Stepwise mutation of an antibody Fv against a recombinase domain-containing protein

The starting design is an antibody Fv that has no settled position on its target, a recombinase domain-containing protein from Enterobacteriaceae, of which the sequence here may be a single domain. Nothing is measured: the structures are computed, and each change in binding reflects how a structure prediction model judges that variant's interface.

Target: MSNLNFPSGSLAEARANAREKYYNKMRPIVESLLEFGYGETAMANVLNNKGLFTSHGKEFNVGTVKHLLKMLGYKD

Starting design: VH: QVQLQESGPGLVKPSETLSLTCTVSGFSVSDLIIHWVRQAPGKGLEWLGVINGDGGTKYNTPFTSRLTISVDTSKNQFSLKLSSVTAADTAVYYCARFGMSEPGHWGQGTLVTVSS VL: EIVLTQSPDFQSVTPKEKVTITCRASQSVGRFLHWYQQKPDQSPKLLIKHASTLASGIPSRFSGSGSGTDFTLTINSLEAEDAATYYCQQLQQSPMTFGQGTKLEIK

Predicted starting complex, target first:
């Protein structure tokens, strides 16, 4: 996750830190699912069944799994 | 640091069941994804299957009728059973983490010979 | 099932030269491709994960590239210790398959 150069204590810094925290939480979970060999649809189902949400607080679908994989560096 | 150690009988008679264990130290098996891979002498690598910490499994298609992979949380071990073995099942058997989950690690392997 | 085909099957190489090994997948695996080195009587050793990421402790003369169906392992300036068999592995889907292997020898 790249580090953004915002003034300390700003709202933009707080949002960037929260987004970084979200992806650091999700990375080991997603890596385990990829290693088990889940496809994107199955991954969405597993993430939802675990009570995990997108960065915007919504349930996963194939599109948001693809986005998550892109943000974690597994897709271009 | 995760360590994986395969163990098994070394020699198995044709038609019998091959049984192996993968003993885990450094992590609880409930937190791991473990793959089983074998390699016949002088041959390439063959993926057998995978198990997650909840006991979910996927098997390579040729093995679906003969292969059982399981987990025992009380012993912190994974197990593999392959029934109705023939000489074609002679191989070094590995349990492994493939390195998608940090860190990747292969056990040192255990040779199983199927012979009368 | 995704079949991985490596080229060449065998290569004899002079030390210090550049070595290129290819892996072609029968369908797209994205970047979910690992490279391994295996010496006789040893477990496979991870060299490159996710097509291009060097594994911990692996010398920088090793590099990987590619995505989709075509992947390359490169050894820039071969060392004598690099004599081994090299395998690619796809992790896109079960069954997680391996290439047939490429054996490198030193001239």
């Amino acid at each position: 996750m790249s580090n953004l150069n915002f003034p300390s204590g700003s709202l933009a810094e707080a949002r960037a830190n929260a987004r970084e925290k979200y992806y650091n939480k999700m990375r080991p979970i997603v890596e385990s699912l990829l290693e088990f060999g889940y496809g994107e649809t199955a991954m969405a189902n597993v993430l939802n069944n675990k009570g995990l949400f997108t960065s915007h607080g919504k349930e996963f679908n194939v599109g948001t799994v693809k986005h998550l994989l892109k943000m974690l560096g597994y897709k271009d | 640091q995760v360590q994986l150690q395969e163990s098994g009988p070394g020699l198995v008679k044709p038609s019998e069941t091959l049984s192996l264990t993968c003993t885990v130290s450094g992590f609880s098996v409930s937190d791991l994804i473990i793959h089983w891979v074998r390699q016949a002498p002088g041959k390439g690598l063959e993926w057998l299957g995978v198990i997650n910490g909840d006991g979910g499994t996927k098997y390579n298609t040729p093995f679906t009728s003969r292969l059982t992979i399981s987990v025992d949380t009380s012993k912190n071990q994974f197990s593999l059973k392959l029934s109705s073995v023939t000489a074609a099942d002679t191989a070094v058997y590995y349990c492994a983490r493939f390195g998608m989950s940090e860190p990747g690690h292969w056990g040192q392997g255990t040779l199983v010979t199927v012979s009368s | 099932e995704i079949v991985l085909t490596q080229s060449p099957d065998f290569q004899s190489v002079t030390p210090k030269e550049k070595v290129t090994i290819t892996c072609r997948a029968s369908q797209s695996v994205g970047r979910f491709l690992h490279w391994y080195q295996q010496k006789p009587d040893q477990s496979p050793k991870l060299l490159i994960k996710h097509a291009s990421t060097l594994a911990s402790g692996i010398p920088s003369r090793f590099s990987g590239s590619g995505s989709g169906t075509d992947f390359t392992l490169t050894i820039n300036s071969l060392e004598a210790e690099d004599a081994a068999t090299y395998y690619c592995q796809q992790l896109q889907q079960s069954p997680m398959t391996f290439g047939q292997g490429t054996k490198l020898e030193i001239k």

Residues are numbered sequentially along each chain, not by an antibody scheme. Each step mutates the template, meaning the best design so far.

Step 1 makes light-chain Phe32Leu/Gln92Asn. With the starting pose uncertain, neither old residue has a reliable contact. The double mutant looks like a large improvement in predicted binding and becomes the template. Light-chain Leu32 rests against target Leu34 and Tyr74, and light-chain Asn92 hydrogen-bonds to target Lys75. The smaller side chains may let the light chain settle closer, though their contributions cannot be separated.

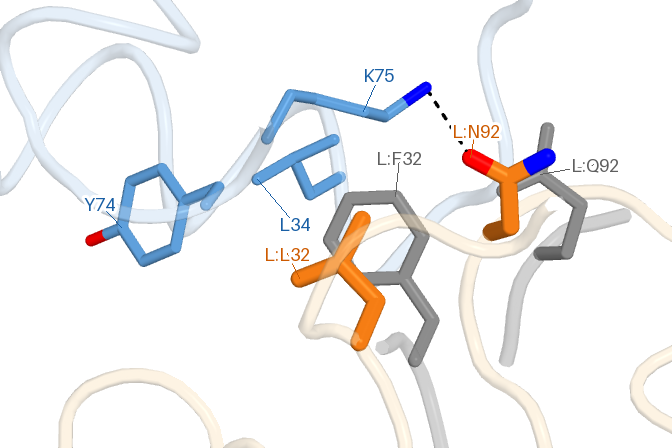
Light-chain Phe32Leu/Gln92Asn, with old side chains gray, new ones orange, and target Leu34, Tyr74 and Lys75 blue. The close-ups each come from a single predicted structure, whose polar contacts are dashed; only those that persist from model to model count as bonds in the text.

Step 2 pairs heavy-chain Ser101Trp with light-chain Leu32Val. The serine grazes target Glu31, while the leucine lies against target Leu34 and Tyr74. The pair leaves the Fv a much weaker predicted binder, so the template stays. The tryptophan reaches target Arg27 and Glu31, but the valine keeps only target Tyr74. Heavy-chain Ile33 also loses target Phe36, and heavy-chain His35 loses its bond to the backbone of target Glu35. The bulky indole may displace the heavy chain while the shorter valine loosens the light chain.

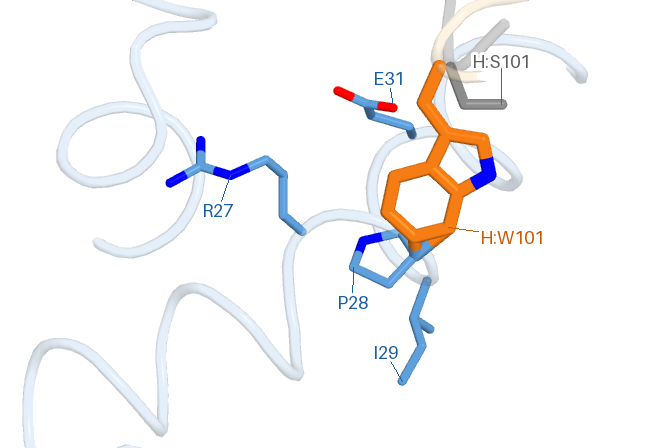
Heavy-chain Ser101Trp beside target Arg27, Pro28, Ile29 and Glu31.

Step 3 makes heavy-chain Asn52Tyr/Phe98Leu. The asparagine, in CDR-H2, touches target Phe36, and the phenylalanine, in CDR-H3, just brushes target Glu35. By the model's reckoning, this variant is a far weaker binder than the template and is set aside. It has no dependable pose, so contacts cannot explain the drop.

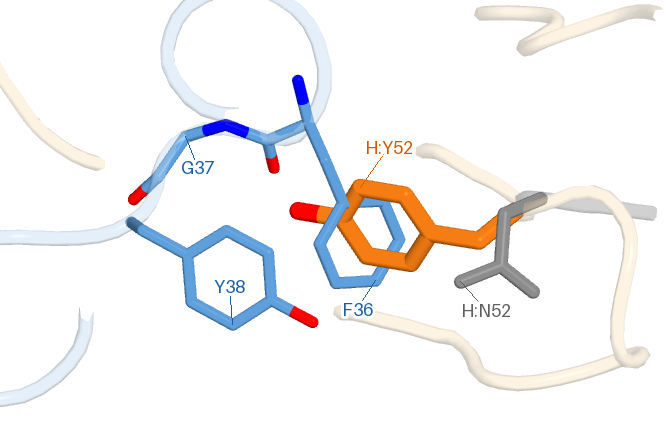
Heavy-chain Asn52Tyr laid onto the template's pose, with target Phe36, Gly37 and Tyr38.

Step 4 makes heavy-chain Asn52Asp/Gly56Glu/Arg97Gly. The asparagine sits against target Phe36, which the glycine scarcely reaches, and the arginine skims target Glu35. Predicted affinity turns out higher, and all three mutations are carried forward. Heavy-chain Asp52 and Glu56 both meet target Phe36. Heavy-chain Gly97 stays at the margin, but heavy-chain His35 and the backbone of heavy-chain Met100 gain hydrogen bonds to target Glu35. Removing the arginine may let CDR-H3 close around that glutamate, though the added packing could matter as much.

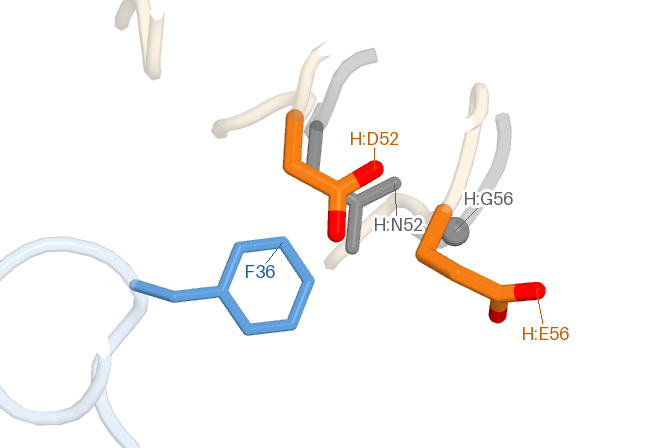
Heavy-chain Asn52Asp/Gly56Glu with target Phe36.

Step 5 makes heavy-chain Phe98Lys/Met100Tyr. Both old residues bond to target Glu35 through their backbones, and the methionine also lies across target Glu31, Leu34 and Glu35. In the model, the mutant looks like a long step backward and is dropped. The Fv can no longer be placed reliably, perhaps because a new charge and a rigid ring upset the loop's shape.

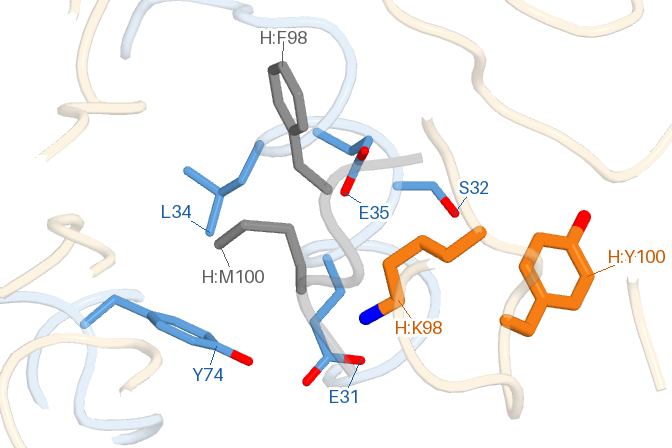
Heavy-chain Phe98Lys/Met100Tyr laid onto the template's pose, with target Glu31, Ser32, Leu34, Glu35 and Tyr74.

Step 6 makes light-chain His50Val in CDR-L2, where the histidine leans on target Tyr74. This leaves the Fv a stronger predicted binder, and the mutation joins the template. The valine touches the same tyrosine, so the gain involves no new partner. A compact nonpolar side chain may simply fit that ring better than a polar imidazole does.

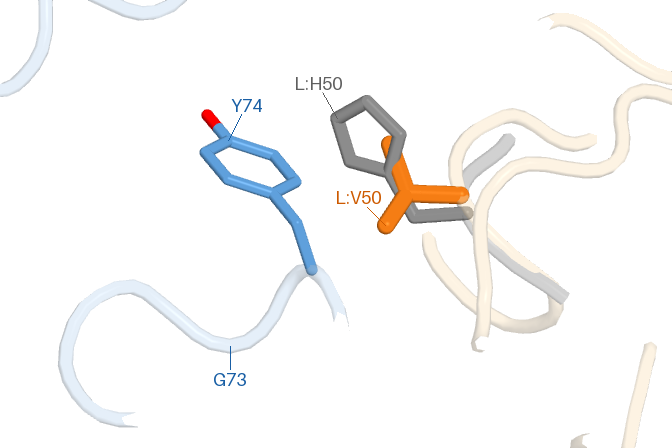
Light-chain His50Val with target Gly73 and Tyr74.

Step 7 makes heavy-chain Met100Leu. The methionine now contacts target Leu34, Glu35 and Tyr74, with its backbone bonded to the glutamate. By the model's reckoning, the variant is about as good a binder as the template, which is retained. Leucine keeps these contacts except the tyrosine. Heavy-chain Ser101 gains packing against target Glu35, while light-chain Arg31 loses its salt bridge to target Asp76. An aliphatic residue of similar size seems adequate here.

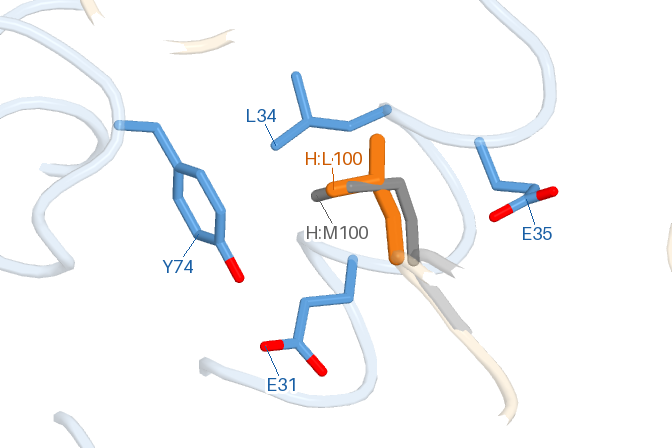
Heavy-chain Met100Leu with target Glu31, Leu34, Glu35 and Tyr74.

Step 8 makes heavy-chain His35Tyr in CDR-H1. The histidine presses against target Glu35 and hydrogen-bonds to both its backbone and its side chain. Computed affinity turns out far lower, and the histidine stays. No trustworthy pose emerges. Tyrosine is probably too long to reproduce the imidazole's bonding geometry, and may crowd the glutamate out.

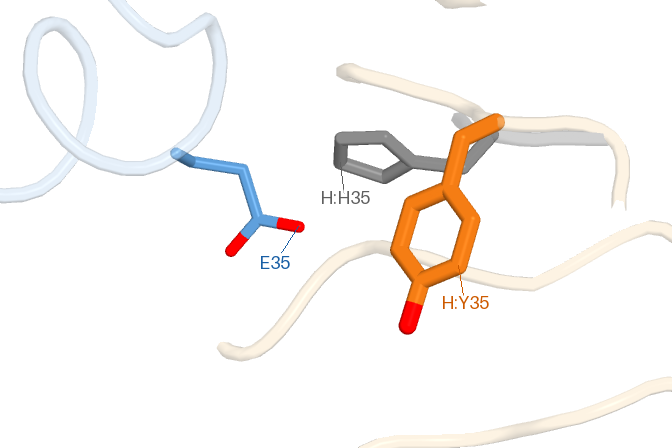
Heavy-chain His35Tyr laid onto the template's pose, with target Glu35.

Step 9 makes heavy-chain Ser101Gly. The serine touches target Ser32 and bonds through its backbone to target Glu35. The mutant looks like a major setback for predicted binding and is not kept. The glycine has no lasting contact, and heavy-chain His35 and Met100 lose hydrogen bonds to target Glu35. New contacts from light-chain Arg31 to target Gly73 and from light-chain Met96 to the glutamate do not compensate. Glycine's flexibility likely loosens a loop that must aim its backbone precisely.

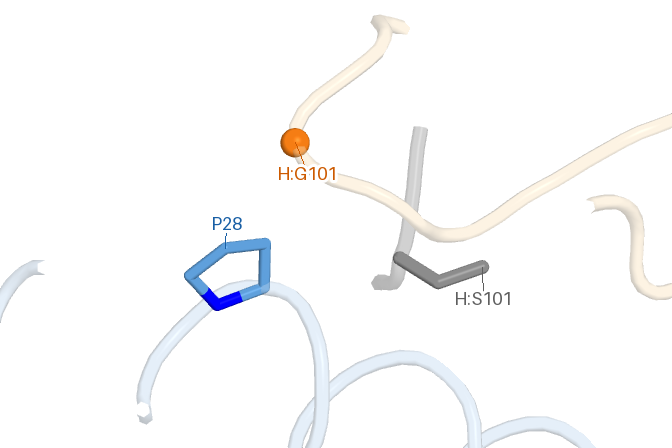
Heavy-chain Ser101Gly with target Pro28, the template laid onto the variant's pose.

Step 10 combines heavy-chain Ile33Tyr/Gly97Asn with light-chain Val50Tyr. The isoleucine covers target Ser32, Glu35 and Phe36, the glycine hardly meets target Glu35, and the valine touches target Tyr74. These mutations leave the Fv a weaker predicted binder, and the template holds. Both tyrosines keep their predecessors' partners, and the asparagine bonds to target Glu35. However, heavy-chain Ser101 loses its backbone bond to that glutamate while picking up target Glu31, and heavy-chain Met100 leaves target Tyr74. The added bulk may nudge CDR-H3 out of place.

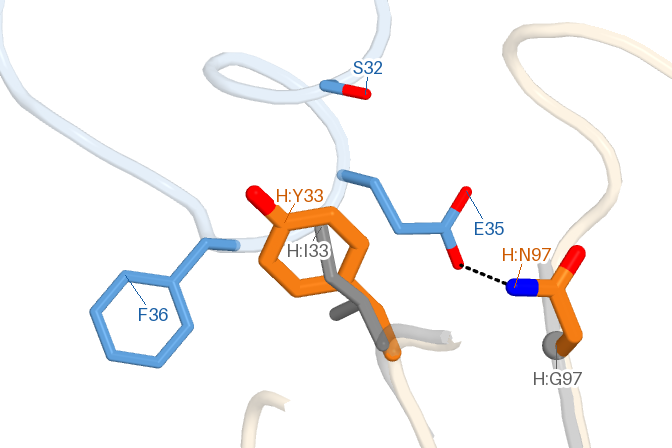
Heavy-chain Ile33Tyr/Gly97Asn with target Ser32, Glu35 and Phe36.

Step 11 pairs heavy-chain Gly99Ser with light-chain Gly30Glu. The heavy-chain glycine bonds through its backbone to target Glu35, and the light-chain glycine grazes target Tyr74 and Lys75. By the model's reckoning, the variant binds far more weakly than the template and is discarded. Heavy-chain Ser99 and Ser101 both lack the backbone bond to target Glu35, despite some new packing by their neighbours. Light-chain Glu30 meets target Lys75 and bonds to the backbone of target Asp76, but lies near that residue's negative charge. Light-chain Arg31 trades its salt bridge for a bond to target Gly73. Loop distortion and charge repulsion are both plausible causes.

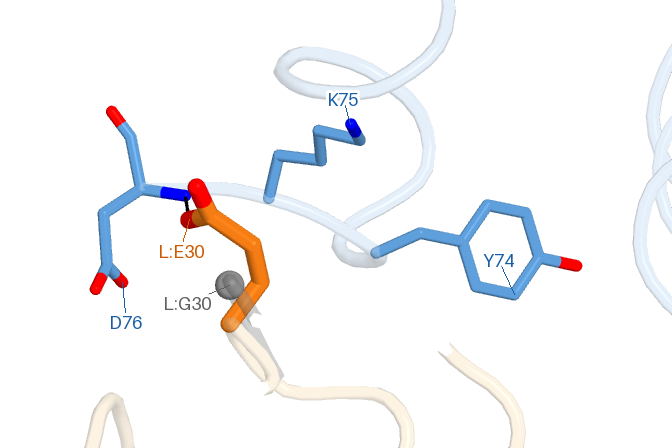
Light-chain Gly30Glu with target Tyr74, Lys75 and Asp76.

Step 12 makes heavy-chain Ile33Thr/Phe98Ala/Ser101Gly. The isoleucine spans target Ser32, Glu35 and Phe36, the other two offer their backbones to that glutamate, and the serine also touches target Ser32. Predicted affinity turns out much lower, leaving the template unchanged. The pose becomes uncertain. Heavy-chain Ser101Gly is already costly alone, so the share of the other mutations is unknown.

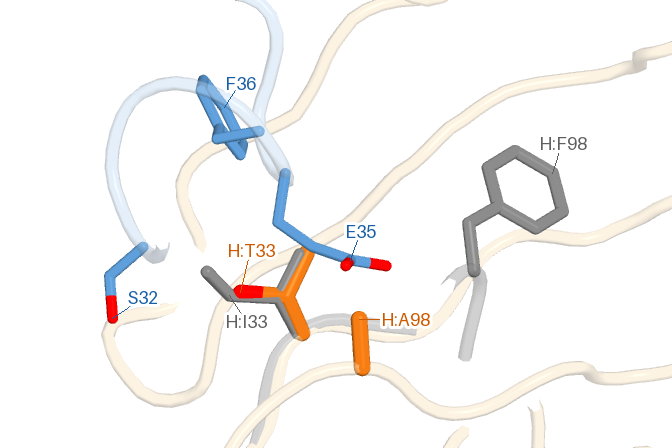
Heavy-chain Ile33Thr/Phe98Ala laid onto the template's pose, with target Ser32, Glu35 and Phe36.

Step 13 makes heavy-chain Phe98Ile alone, replacing a residue whose contact is a backbone bond to target Glu35. Honestly, the mutant looks like a big step backward in the model, and the phenylalanine stays. Isoleucine only skims the glutamate, which also loses hydrogen bonds from heavy-chain His35 and Met100, along with the methionine's packing. The light-chain contacts seen in step 9 reappear. The aromatic ring probably supports the loop's shape, which would also fit the results for variants carrying leucine, lysine or alanine here.

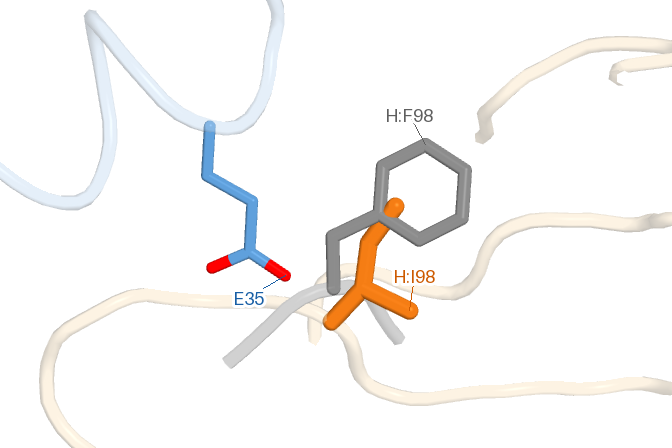
Heavy-chain Phe98Ile with target Glu35.

Step 14 pairs heavy-chain Ile33Thr with light-chain Leu32Val. The isoleucine contacts target Ser32, Glu35 and Phe36, and the leucine contacts target Leu34 and Tyr74. The pair leaves the Fv a weaker predicted binder and is not adopted. Threonine loses target Ser32, and valine again loses target Leu34. Light-chain Asn92 lets go of target Lys75, and light-chain Arg31 exchanges target Asp76 for Gly73. The smaller side chains seem to underfill their sites, though neither is tested alone.

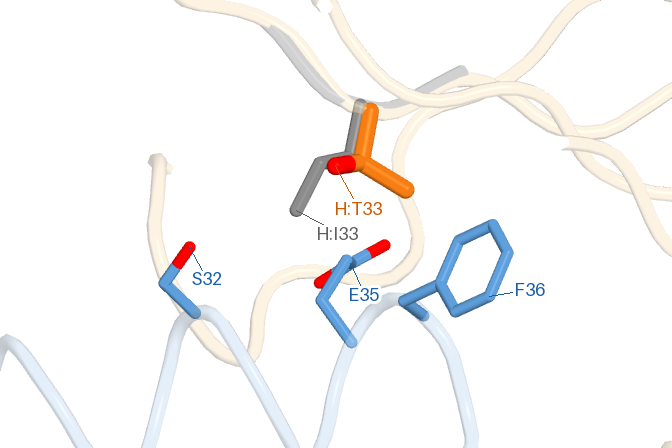
Heavy-chain Ile33Thr with target Ser32, Glu35 and Phe36.

Step 15 makes heavy-chain Lys58Leu/Met100Phe/Ser101Gly. The lysine lies along target Phe36 and bonds to the backbone of target Gly37. The methionine touches target Leu34, Glu35 and Tyr74, the serine touches target Ser32, and both bond to the glutamate. By the model's reckoning, this is a far weaker binder, so the template stands. There is no reliable pose to inspect, and the glycine alone could account for the loss.

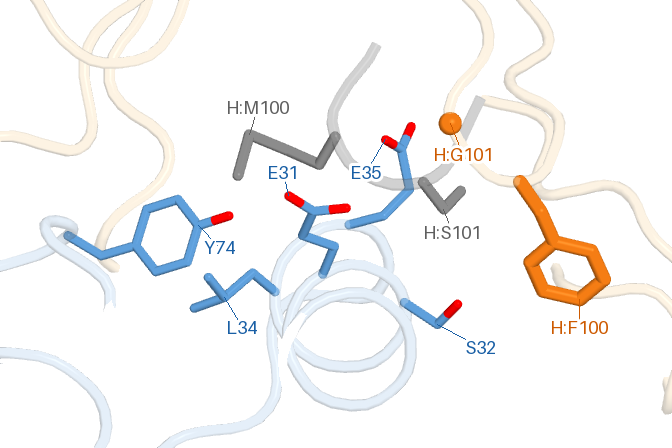
Heavy-chain Met100Phe/Ser101Gly laid onto the template's pose, with target Glu31, Ser32, Leu34, Glu35 and Tyr74.

Step 16 combines heavy-chain Lys58Leu/Met100Ile with light-chain Arg31Lys. The heavy-chain residues start with the contacts just described. The arginine lies against target Tyr74, pairs with it backbone to backbone, and forms a salt bridge with target Asp76. Computed affinity turns out essentially unchanged, and the template is kept. The new lysine preserves the arginine's contacts, and the leucine holds target Phe36 without bonding to target Gly37. The isoleucine meets target Glu31, Leu34 and Tyr74 and keeps the backbone bond to target Glu35, although heavy-chain His35 loses its bond to that side chain. Conserving charge and nonpolar packing appears to be enough.

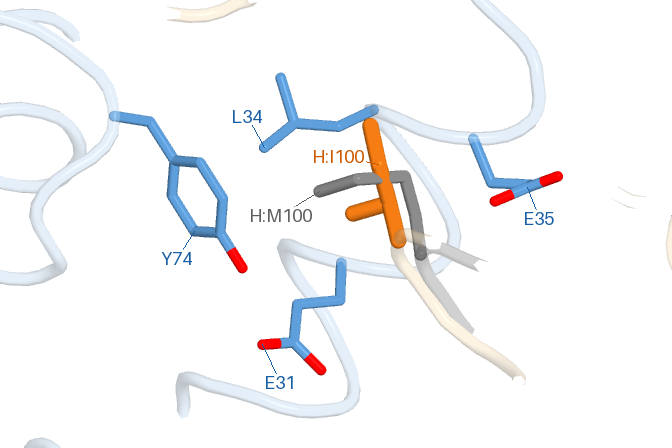
Heavy-chain Met100Ile with target Glu31, Leu34, Glu35 and Tyr74.

Step 17 pairs heavy-chain Met100Lys with light-chain Arg31His. The methionine engages target Leu34, Glu35 and Tyr74, and the arginine engages target Tyr74 and Asp76. The mutant looks like a steep decline in predicted binding and is passed over. Histidine keeps the tyrosine contacts but offers the aspartate a hydrogen bond in place of a salt bridge. Lysine touches only target Glu31, and heavy-chain positions 100 and 101 lose their backbone bonds to target Glu35, which light-chain Met96 now contacts. A charged side chain may abandon the nonpolar patch and pull the loop with it, though the histidine could contribute.

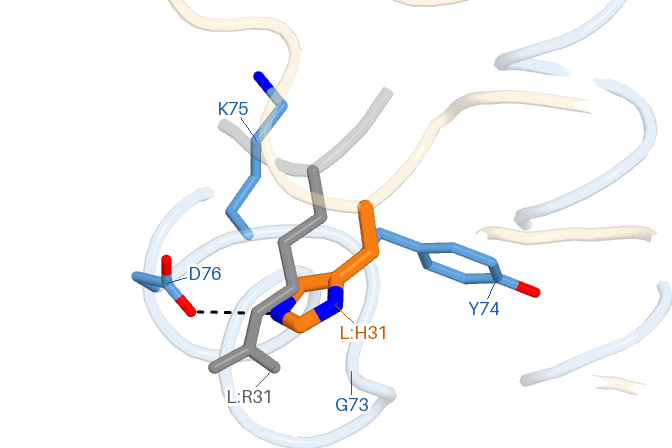
Light-chain Arg31His with target Gly73, Tyr74, Lys75 and Asp76.

The best design of the series is the template from step 6, carrying heavy-chain Asn52Asp/Gly56Glu/Arg97Gly and light-chain Phe32Leu/His50Val/Gln92Asn. It is predicted to bind far better than the start, with a confidently modelled interface.

Final design: VH: QVQLQESGPGLVKPSETLSLTCTVSGFSVSDLIIHWVRQAPGKGLEWLGVIDGDGETKYNTPFTSRLTISVDTSKNQFSLKLSSVTAADTAVYYCAGFGMSEPGHWGQGTLVTVSS VL: EIVLTQSPDFQSVTPKEKVTITCRASQSVGRLLHWYQQKPDQSPKLLIKVASTLASGIPSRFSGSGSGTDFTLTINSLEAEDAATYYCQQLNQSPMTFGQGTKLEIK

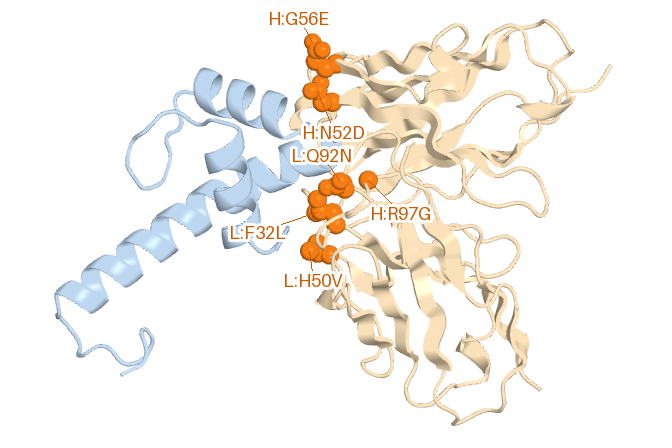
The whole final complex, with the target pale blue, the Fv pale orange, and side chains that differ from the start as orange spheres.

Above all, the predictions favor a binder that surrounds target Glu35 with hydrogen bonds, from heavy-chain His35 and the backbone of heavy-chain residues 98 to 101. Heavy-chain His35, Phe98 and Ser101 each suffer badly from the single substitution tried, and heavy-chain Gly99 is safest left alone. Next to this site, target Phe36 is covered by heavy-chain Ile33, Val50, Asp52, Glu56 and Lys58, a reminder that charged side chains can supply packing too.

For target Leu34 and Tyr74, the predictions favor moderately sized nonpolar side chains: leucine at light-chain 32, valine at light-chain 50, and methionine, leucine or isoleucine at heavy-chain 100. At the target's C-terminal end they favor polar partners, with light-chain Asn92 for target Lys75, and light-chain Ser67 plus arginine or lysine at light-chain 31 for target Asp76, although that salt bridge is not indispensable.

On the less certain evidence of combined mutations, the predictions disfavor new bulky aromatics at the interface, shorter side chains at heavy-chain 33 and light-chain 32, a charge at heavy-chain 100, and an acid beside target Asp76. Extra contacts elsewhere do not rescue predicted binding in any variant where the CDR-H3 backbone loosens its hold on target Glu35.